Sequential edits to a nanobody against a cyanobacterial YlxR domain-containing protein

The target was the YlxR domain-containing protein from Cyanophyceae, in the sequence that follows: MTPPRQRTTQKHKMPPGTRRCLSCRTLAPREQFWRVVRLFPSHQVVLDQGMGRSAYLCPRRECLQQAQQKNRLGKVLKTPIPPEIYATLWARITIPDPVPDTHLPNAQSDPQYRESGGHG

The starting binder was a nanobody, its residues numbered sequentially along the chain: QVQLVESGGGLVQAGGSLRLSCAASGYTSSIAVSGWFRQAPGKEREGVAAMVVSSGRTLYADSVKGRFTISRDKGKNTVYLQMDSLKPEDTATYYCAAVVEDSSGNYSWQWGQGTQVTVSS

Predicted complex (target, then binder):
């Protein structure tokens, strides 16, 4: 999948490729965040890659816990978040990983999808 | 409440194998993630392997990938760490850990007491 086209200018003074953590509101390059995606058109929720509505989260326990406690992912993505998504993110905190997992796991229940996003 | 008890540690020569076990008891249906951590003297505790219980999806630290395997016995609430091709740098106290979900849907950690693994050269 090709990278999403950039169509935004200057609305919130964000540099290109910058995203905001759903929990702590920190701005950083998108590569520093976990990405949670509601796929278009299936509305299946996946991690890291895929085409659809997205939310970004720091790979830190505090940010994940806050997002889960307040259902921030469900609210932003406008869909229920499967418990498997949260369990997978908690597993990532368990294992030292300096880069968000951009590879889909070998488990058959995890779909493979490309990076998406026609808007920023 | 969840209690975790590790076993299977010991002394082994480099290149050898060990299998660690972690028996879970109590409210084990609350376990969302099972995992293993280790801590060597003078070092920080680090995650080694994890399994998402609902799907069986596994994750491994790069330092052990291909040598260690996490698995689960569905009927006995027991999680294993098979450690093959052991190296002296794998020497550490190994801890079983679980991420458990409380009645409010919040996740927290539960820890075992640890089991010593020593790999001699």
């Amino acid at each position: 999948m090709t990278p999403p086209r950039q169509r935004t200018t200057q609305k919130h003074k964000m540099p290109p490729g910058t995203r905001r953590c759903l929990s702590c509101r920190t701005l950083a390059p998108r590569e520093q965040f976990w990405r949670v995606v509601r796929l278009f058109p299936s509305h299946q929720v996946v991690l890291d890659q895929g085409m659809g509505r997205s939310a970004y989260l720091c790979p830190r326990r505090e940010c994940l816990q806050q997002a889960q406690q307040k259902n921030r992912l469900g609210k932003v993505l406008k869909t229920p978040i499967p418990p498997e998504i949260y369990a997978t993110l908690w597993a990532r905190i368990t294992i030292p990983d300096p880069v968000p997992d951009t590879h889909l796991p070998n488990a058959q229940s995890d779909p493979q999808y490309r990076e998406s996003g026609g808007h920023g | 409440q969840v209690q975790l008890v590790e076993s299977g540690g010991g002394l082994v020569q480099a290149g050898g194998s060990l299998r660690l076990s972690c028996a879970a008891s109590g409210y084990t249906s609350s376990i969302a993630v099972s995992g293993w951590f280790r801590q060597a003297p003078g070092k920080e505790r680090e995650g080694v392997a994890a399994m998402v219980v609902s799907s069986g999806r596994t994750l491994y630290a790069d330092s052990v990938k291909g040598r260690f395997t996490i698995s689960r016995d569905k009927g006995k609430n027991t999680v294993y760490l098979q450690m093959d091709s052991l190296k002296p740098e794998d020497t550490a106290t190994y801890y079983c850990a679980a991420v458990v979900e409380d009645s409010s849907g919040n996740y927290s950690w539960q820890w075992g007491q640890g089991t010593q693994v020593t790999v001699s050269s």

Both the structures and the binding outcomes described here were computed, the outcomes being inferred from how favourable each predicted interface appeared, and nothing was measured.

The first design carried the edit W109F in CDR3 and was a better predicted binder than the starting nanobody. Trp109 had rested against the target's Thr94, near the end of a helix. In the new model the binder shifted, and Phe109 reached Arg61 and Trp90 as well as Thr94. Nearby, Leu59 of the binder gained contact with the target's Ile95 and Tyr107 with Tyr86, while Ala50 lost Thr94. A smaller aromatic ring probably fitted this spot more easily than the bulky indole. W109F was carried forward, and this design became the reference.

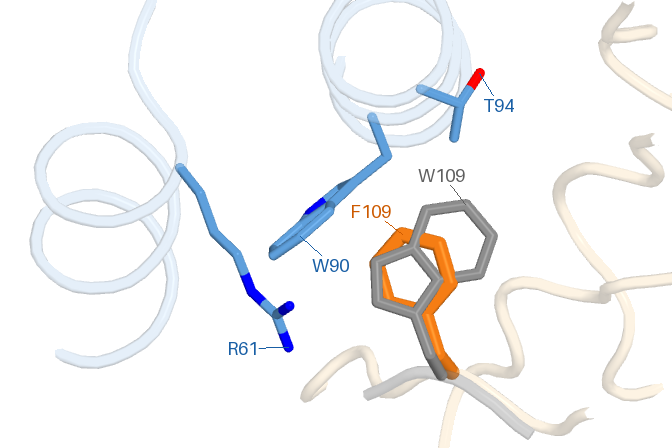
Close-up of W109F, with the old side chain in gray, the new one in orange and the target's Arg61, Trp90 and Thr94 in blue. The close-ups each come from a single predicted structure, whose polar contacts are dashed; the discussion ignores those that don't recur across predictions.

The next edit, Y107F, also in CDR3, left predicted binding unchanged. In the reference, Tyr107 lay against the target's Gln68, Tyr86, Ala87 and Trp90, and its side chain formed a hydrogen bond to the backbone of Pro83. Phenylalanine has no hydroxyl, so that bond was lost, and in a slightly shifted pose the ring kept only Gln68 and Trp90. The hydrogen bond therefore seems to have contributed little, with the aromatic ring doing most of the work. The reference kept Tyr107.

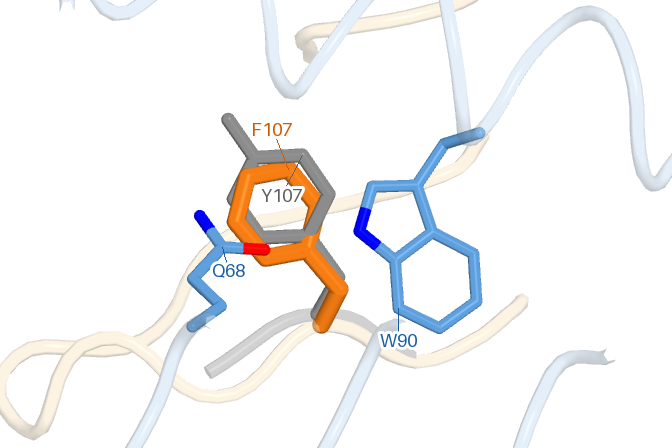
Close-up of Y107F, with the old binder laid onto the new pose and the target's Gln68 and Trp90 shown.

In CDR2, the edit A50F brought a large predicted loss. Ala50 is a small residue that touched the target's Ile95, in the loop following the helix. With phenylalanine there, the modelling no longer settled on a dependable arrangement of the two proteins, so no new contacts can be described. The likeliest reason is size, since a large ring replaced a single methyl group. Ala50 stayed in the reference.

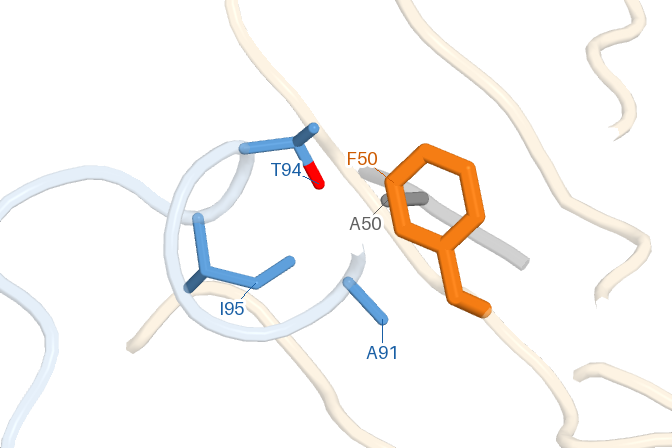
Close-up of A50F, with the target's Ala91, Thr94 and Ile95 shown.

T58S/V99T paired an edit in CDR2 with one in CDR3, and the double variant was predicted to bind far worse. Thr58 had made no steady contact with the target, whereas Val99 had lain against Trp90. The prediction offered no reliable pose for the variant. Exchanging a nonpolar side chain for a polar one beside Trp90 is a plausible cause, but the two edits were not tested separately, so the loss cannot be assigned to either. Neither was kept.

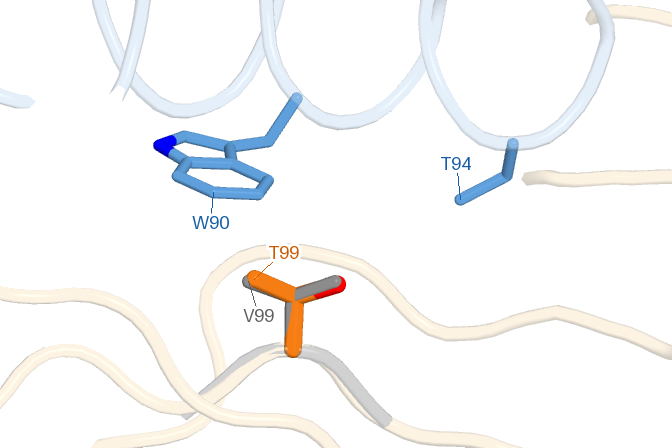
Close-up of V99T, with the variant laid onto the earlier design's pose and the target's Trp90 and Thr94 shown.

V52N, in CDR2, was expected to be a much weaker binder than the reference. Val52 had sat against the target's Ala87 and Thr88, on the face of a helix. Asparagine is similar in size but polar, and with it the predicted complex lost its definition. An amide probably gained too little here to repay the cost of burying it against a largely nonpolar patch. Val52 was retained.

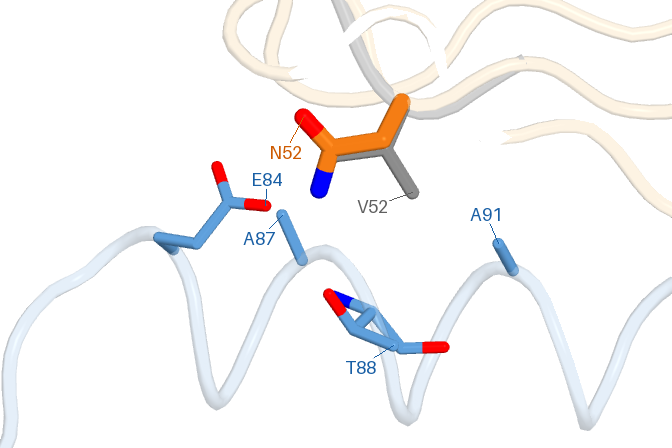
Close-up of V52N, with the variant laid onto the earlier design's pose and the target's Glu84, Ala87, Thr88 and Ala91 shown.

A50L returned to the small CDR2 residue that touched Ile95, and the result was again a large predicted loss. As with phenylalanine at this position, no trustworthy pose emerged. Leucine is aliphatic and flexible rather than aromatic, so the shared problem appears to be bulk rather than the type of nonpolar group. The reference still carried Ala50.

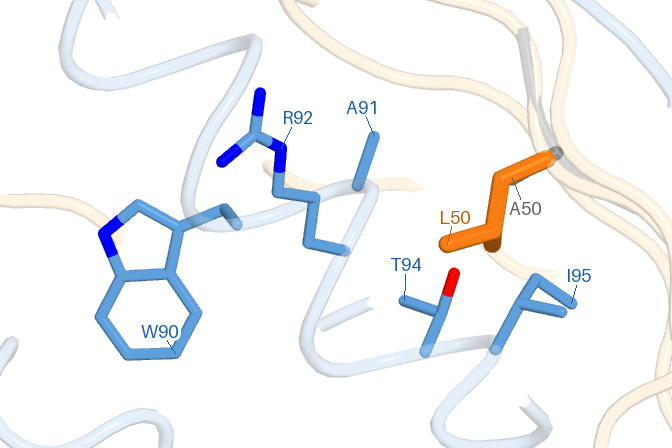
Close-up of A50L, with the variant laid onto the earlier design's pose and the target's Trp90, Ala91, Arg92, Thr94 and Ile95 shown.

S55I, also in CDR2, gave a predicted gain. Ser55 had formed a hydrogen bond with the target's Glu84. Isoleucine could not do so, but it lay against the same residue, presumably along the nonpolar part of the glutamate side chain. Elsewhere, Asn106 of the binder picked up contact with Gln69, and Tyr107 lost its contact with Tyr86. Added nonpolar surface apparently outweighed the lost hydrogen bond. S55I joined W109F in the reference.

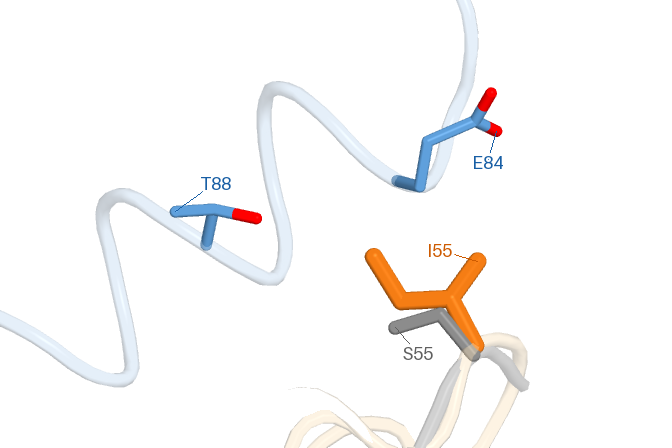
Close-up of S55I, with the old binder laid onto the new pose and the target's Glu84 and Thr88 shown.

With V33T, in CDR1, predicted binding was greatly reduced. Val33 had rested against the target's Ala87, Trp90 and Ala91. Threonine has nearly the same shape but carries a hydroxyl, which formed a hydrogen bond to the backbone of Ala87. Contact with Ala91 remained, that with Trp90 disappeared, and the pose shifted, bringing Ala50 against Ala91. One new hydrogen bond evidently did not make up for placing a polar group at this nonpolar site. Val33 was kept.

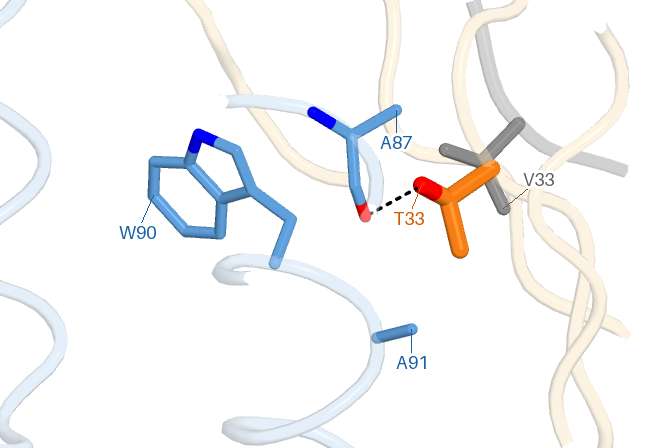
Close-up of V33T, with the target's Ala87, Trp90 and Ala91 shown.

A32W, at the neighbouring CDR1 position, left predicted binding about where it was. Ala32 had made only marginal contact with the target's Ala87. The much larger tryptophan lay against both Pro83 and Ala87, and in the shifted pose Tyr107 regained Tyr86. The contacts do not explain why this extra surface brought no benefit; a cost elsewhere may have cancelled it. The edit was not carried forward.

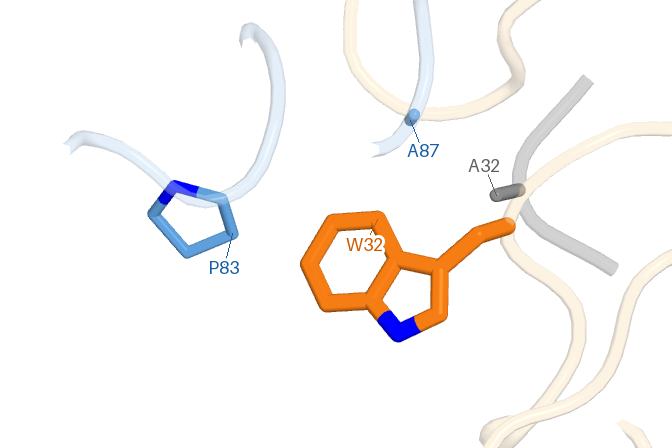
Close-up of A32W, with the target's Pro83 and Ala87 shown.

V33L was predicted to bind far worse than the reference. It altered the same valine that met Ala87, Trp90 and Ala91, this time preserving its nonpolar character and adding only one carbon. Even so, the model could not place the binder with any assurance. Taken with the threonine variant, this suggests that the site needs a side chain both nonpolar and compact. Val33 again remained.

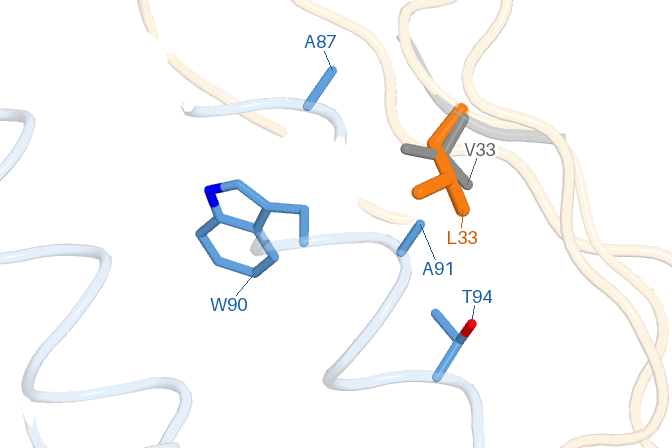
Close-up of V33L, with the variant laid onto the earlier design's pose and the target's Ala87, Trp90, Ala91 and Thr94 shown.

The double edit V52Y/F109L was a far poorer predicted binder. Val52 had touched Ala87 and Thr88 of the target, and Phe109 had touched Arg61, Trp90 and Thr94. No well-defined complex was predicted once both had changed. Tyrosine is much larger than valine, and leucine gives up the aromatic ring at 109, so either edit could have been harmful; the pair does not show which was. Both were dropped.

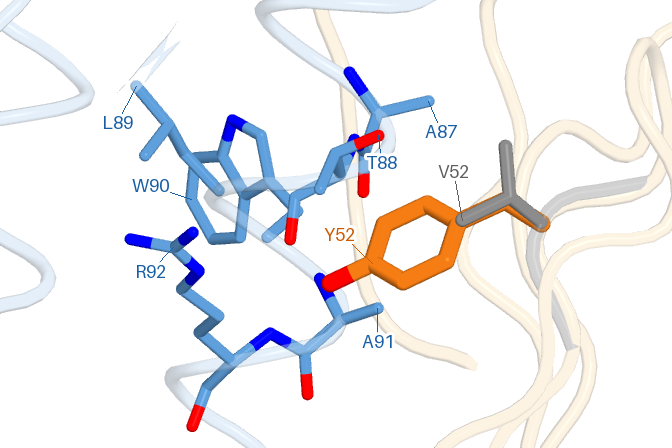
Close-up of V52Y, with the variant laid onto the earlier design's pose and the target's Ala87, Thr88, Leu89, Trp90, Ala91 and Arg92 shown.

F109R, tested alone in CDR3, caused a large predicted loss. The phenylalanine's contacts with Arg61, Trp90 and Thr94 gave way to faint touches on Ile93 and Thr94, and the pose shifted so that Ala50 met Thr94. Arginine brings a positive charge to a site bordered by the target's own Arg61, and repulsion between like charges probably contributed. Phe109 stayed.

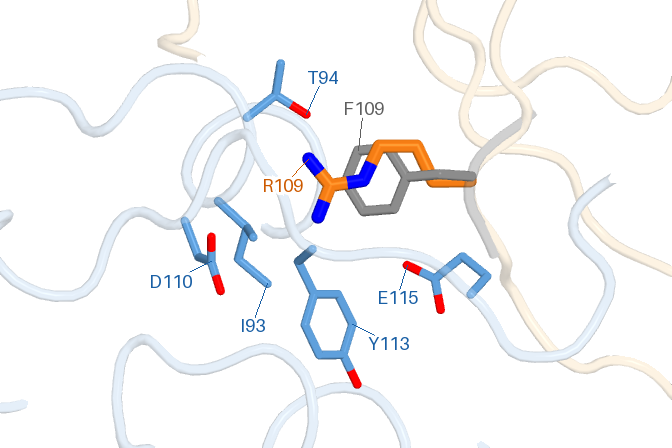
Close-up of F109R, with the old binder laid onto the new pose and the target's Ile93, Thr94, Asp110, Tyr113 and Glu115 shown.

V99I/S108K, a pair of CDR3 edits, produced a predicted gain. Ile99 lay against the target's Trp90 just as Val99 had, with slightly more nonpolar surface to offer. Ser108 had only grazed Arg61, and Lys108 made no steady contact at all. Asn106 lost its contact with Gln69. The larger aliphatic side chain beside Trp90 is the more natural explanation, but the edits were never separated, so the credit remains open. Both entered the reference, alongside W109F and S55I.

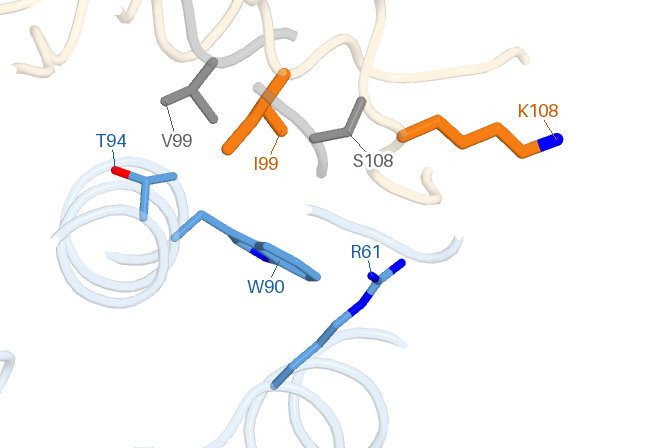
Close-up of V99I/S108K, with the target's Arg61, Trp90 and Thr94 shown.

F109Y was predicted to bind worse than this reference, though the loss was smaller than with arginine. Phe109 now rested against Thr94 alone, while Tyr109 met Arg61 and Trp90 in a shifted pose. Arg57 of the binder also lost a hydrogen bond with the target's Thr88. More contacts at 109 thus did not mean better predicted binding, and the added hydroxyl may simply have been poorly accommodated. Phe109 was retained.

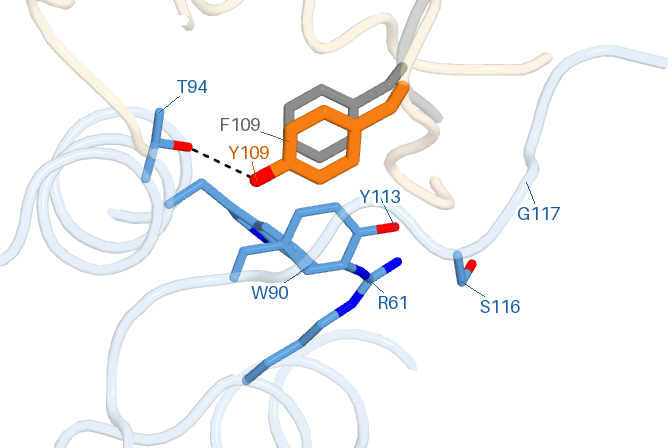
Close-up of F109Y, with the target's Arg61, Trp90, Thr94, Tyr113, Ser116 and Gly117 shown.

For Y107W, in CDR3, the outcome was a predicted gain. Tyr107 had been left with Trp90 as its only steady partner. Trp107 spread over Gln68, Tyr86, Ala87 and Trp90, all on the target's helices. As the pose shifted, Arg57 gave up its hydrogen bond with Thr88 and lay against Leu104 instead. The wider aromatic surface probably accounts for the gain, in keeping with the earlier finding that phenylalanine could replace tyrosine here without a predicted penalty. Trp107 was added to the reference.

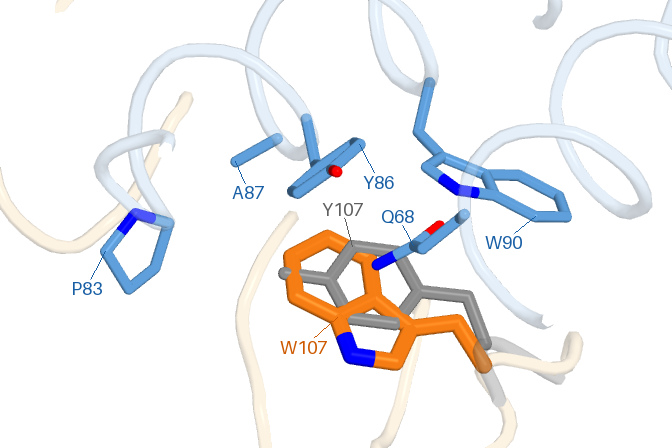
Close-up of Y107W, with the old binder laid onto the new pose and the target's Gln68, Pro83, Tyr86, Ala87 and Trp90 shown.

A50F was then repeated in this altered background, and it was once more a far poorer predicted binder. Ala50 had lightly touched Ala91, Thr94 and Ile95. This time a pose could be described, but it was a different one, with Phe50 lying against Pro83, Glu84 and Ala87. The large ring seems to have been incompatible with the original arrangement, as the earlier variants at this position also suggested. Ala50 remained.

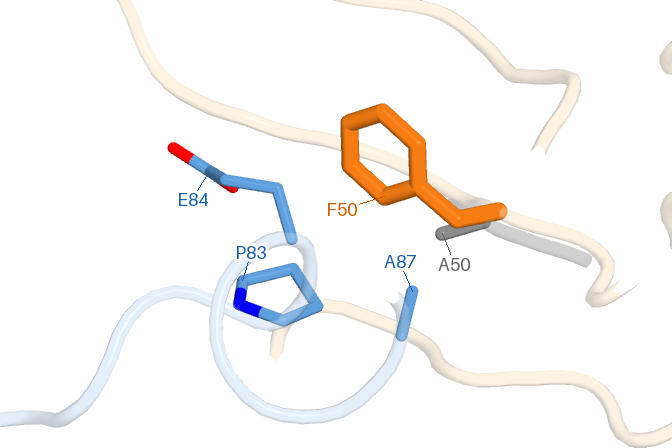
Close-up of A50F in the later background, with the old binder laid onto the new pose and the target's Pro83, Glu84 and Ala87 shown.

V52Q, in CDR2, led to a large predicted loss. Val52 still lay against Ala87 and Thr88 of the target, and with glutamine in its place the complex could not be modelled convincingly. Like asparagine, glutamine carries a polar amide, and it is also longer than valine, so it probably suited this nonpolar contact no better. Val52 was kept.

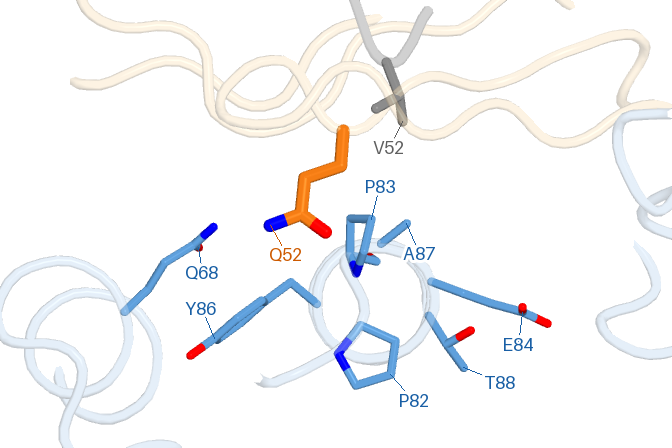
Close-up of V52Q, with the target's Gln68, Pro82, Pro83, Glu84, Tyr86, Ala87 and Thr88 shown.

I55L exchanged one CDR2 aliphatic residue for another of equal size, and predicted binding was unchanged. Leu55 lay against Glu84 of the target just as Ile55 had. The position therefore seems to call for nonpolar surface without depending on how the side chain branches. The reference kept Ile55.

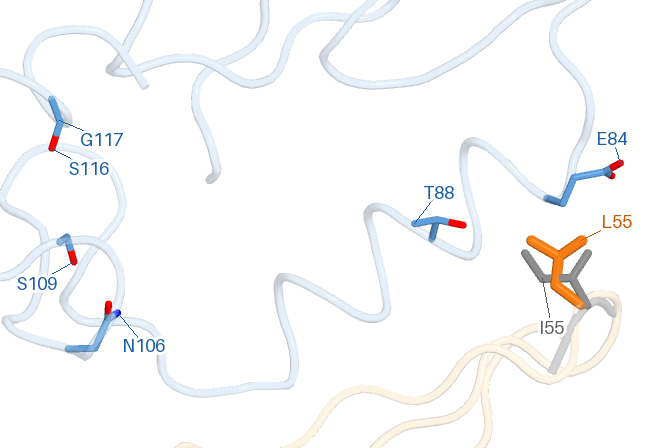
Close-up of I55L, with the target's Glu84 and Thr88 among the residues shown.

The best design overall was thus the reference carrying W109F, S55I, V99I/S108K and Y107W, which was predicted to bind far better than the starting nanobody: QVQLVESGGGLVQAGGSLRLSCAASGYTSSIAVSGWFRQAPGKEREGVAAMVVSIGRTLYADSVKGRFTISRDKGKNTVYLQMDSLKPEDTATYYCAAIVEDSSGNWKFQWGQGTQVTVSS

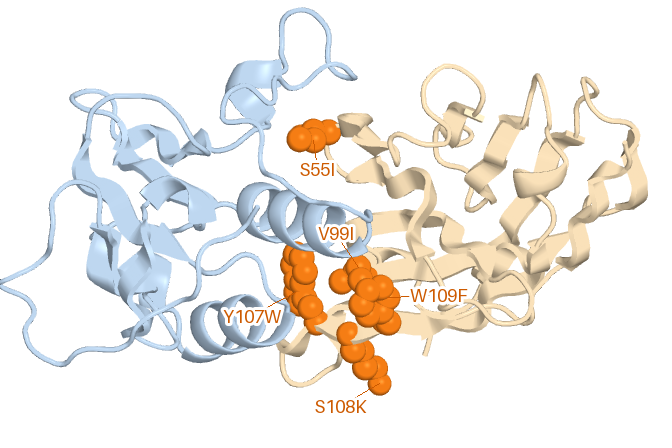
The whole final complex, with the target in pale blue, the binder in pale orange and the side chains that differ from the start as orange spheres.

Taken together, the predictions favor a binder that offers this target a closely fitted, mostly nonpolar surface, centred on the helix residues Ala87, Thr88, Trp90 and Ala91. Positions 33 and 52 of the binder lie against this stretch, and both favored valine. At 33, neither a polar side chain of the same size nor a slightly larger nonpolar one was tolerated; at 52, both amides were unfavorable, and tyrosine failed in a pair that leaves its own effect uncertain. Position 50 is best kept small, since phenylalanine and leucine were both strongly disfavored.

Around this core, larger nonpolar groups were useful at particular places. Position 107 favored a broad aromatic side chain, with tryptophan ahead of tyrosine and phenylalanine. Position 109 favored phenylalanine over tryptophan, tyrosine and especially arginine, whose charge is best kept away from Arg61; leucine was tried there only alongside another edit. Position 55 favored isoleucine or leucine against Glu84 over a serine that formed a hydrogen bond. At 99, an aliphatic residue facing Trp90 looks suitable, although isoleucine was tested only together with S108K, and threonine only together with T58S. The broader lesson is that a new hydrogen bond or a longer list of contacts did not reliably bring a predicted gain: the fit, size and polarity of each side chain had to suit its place.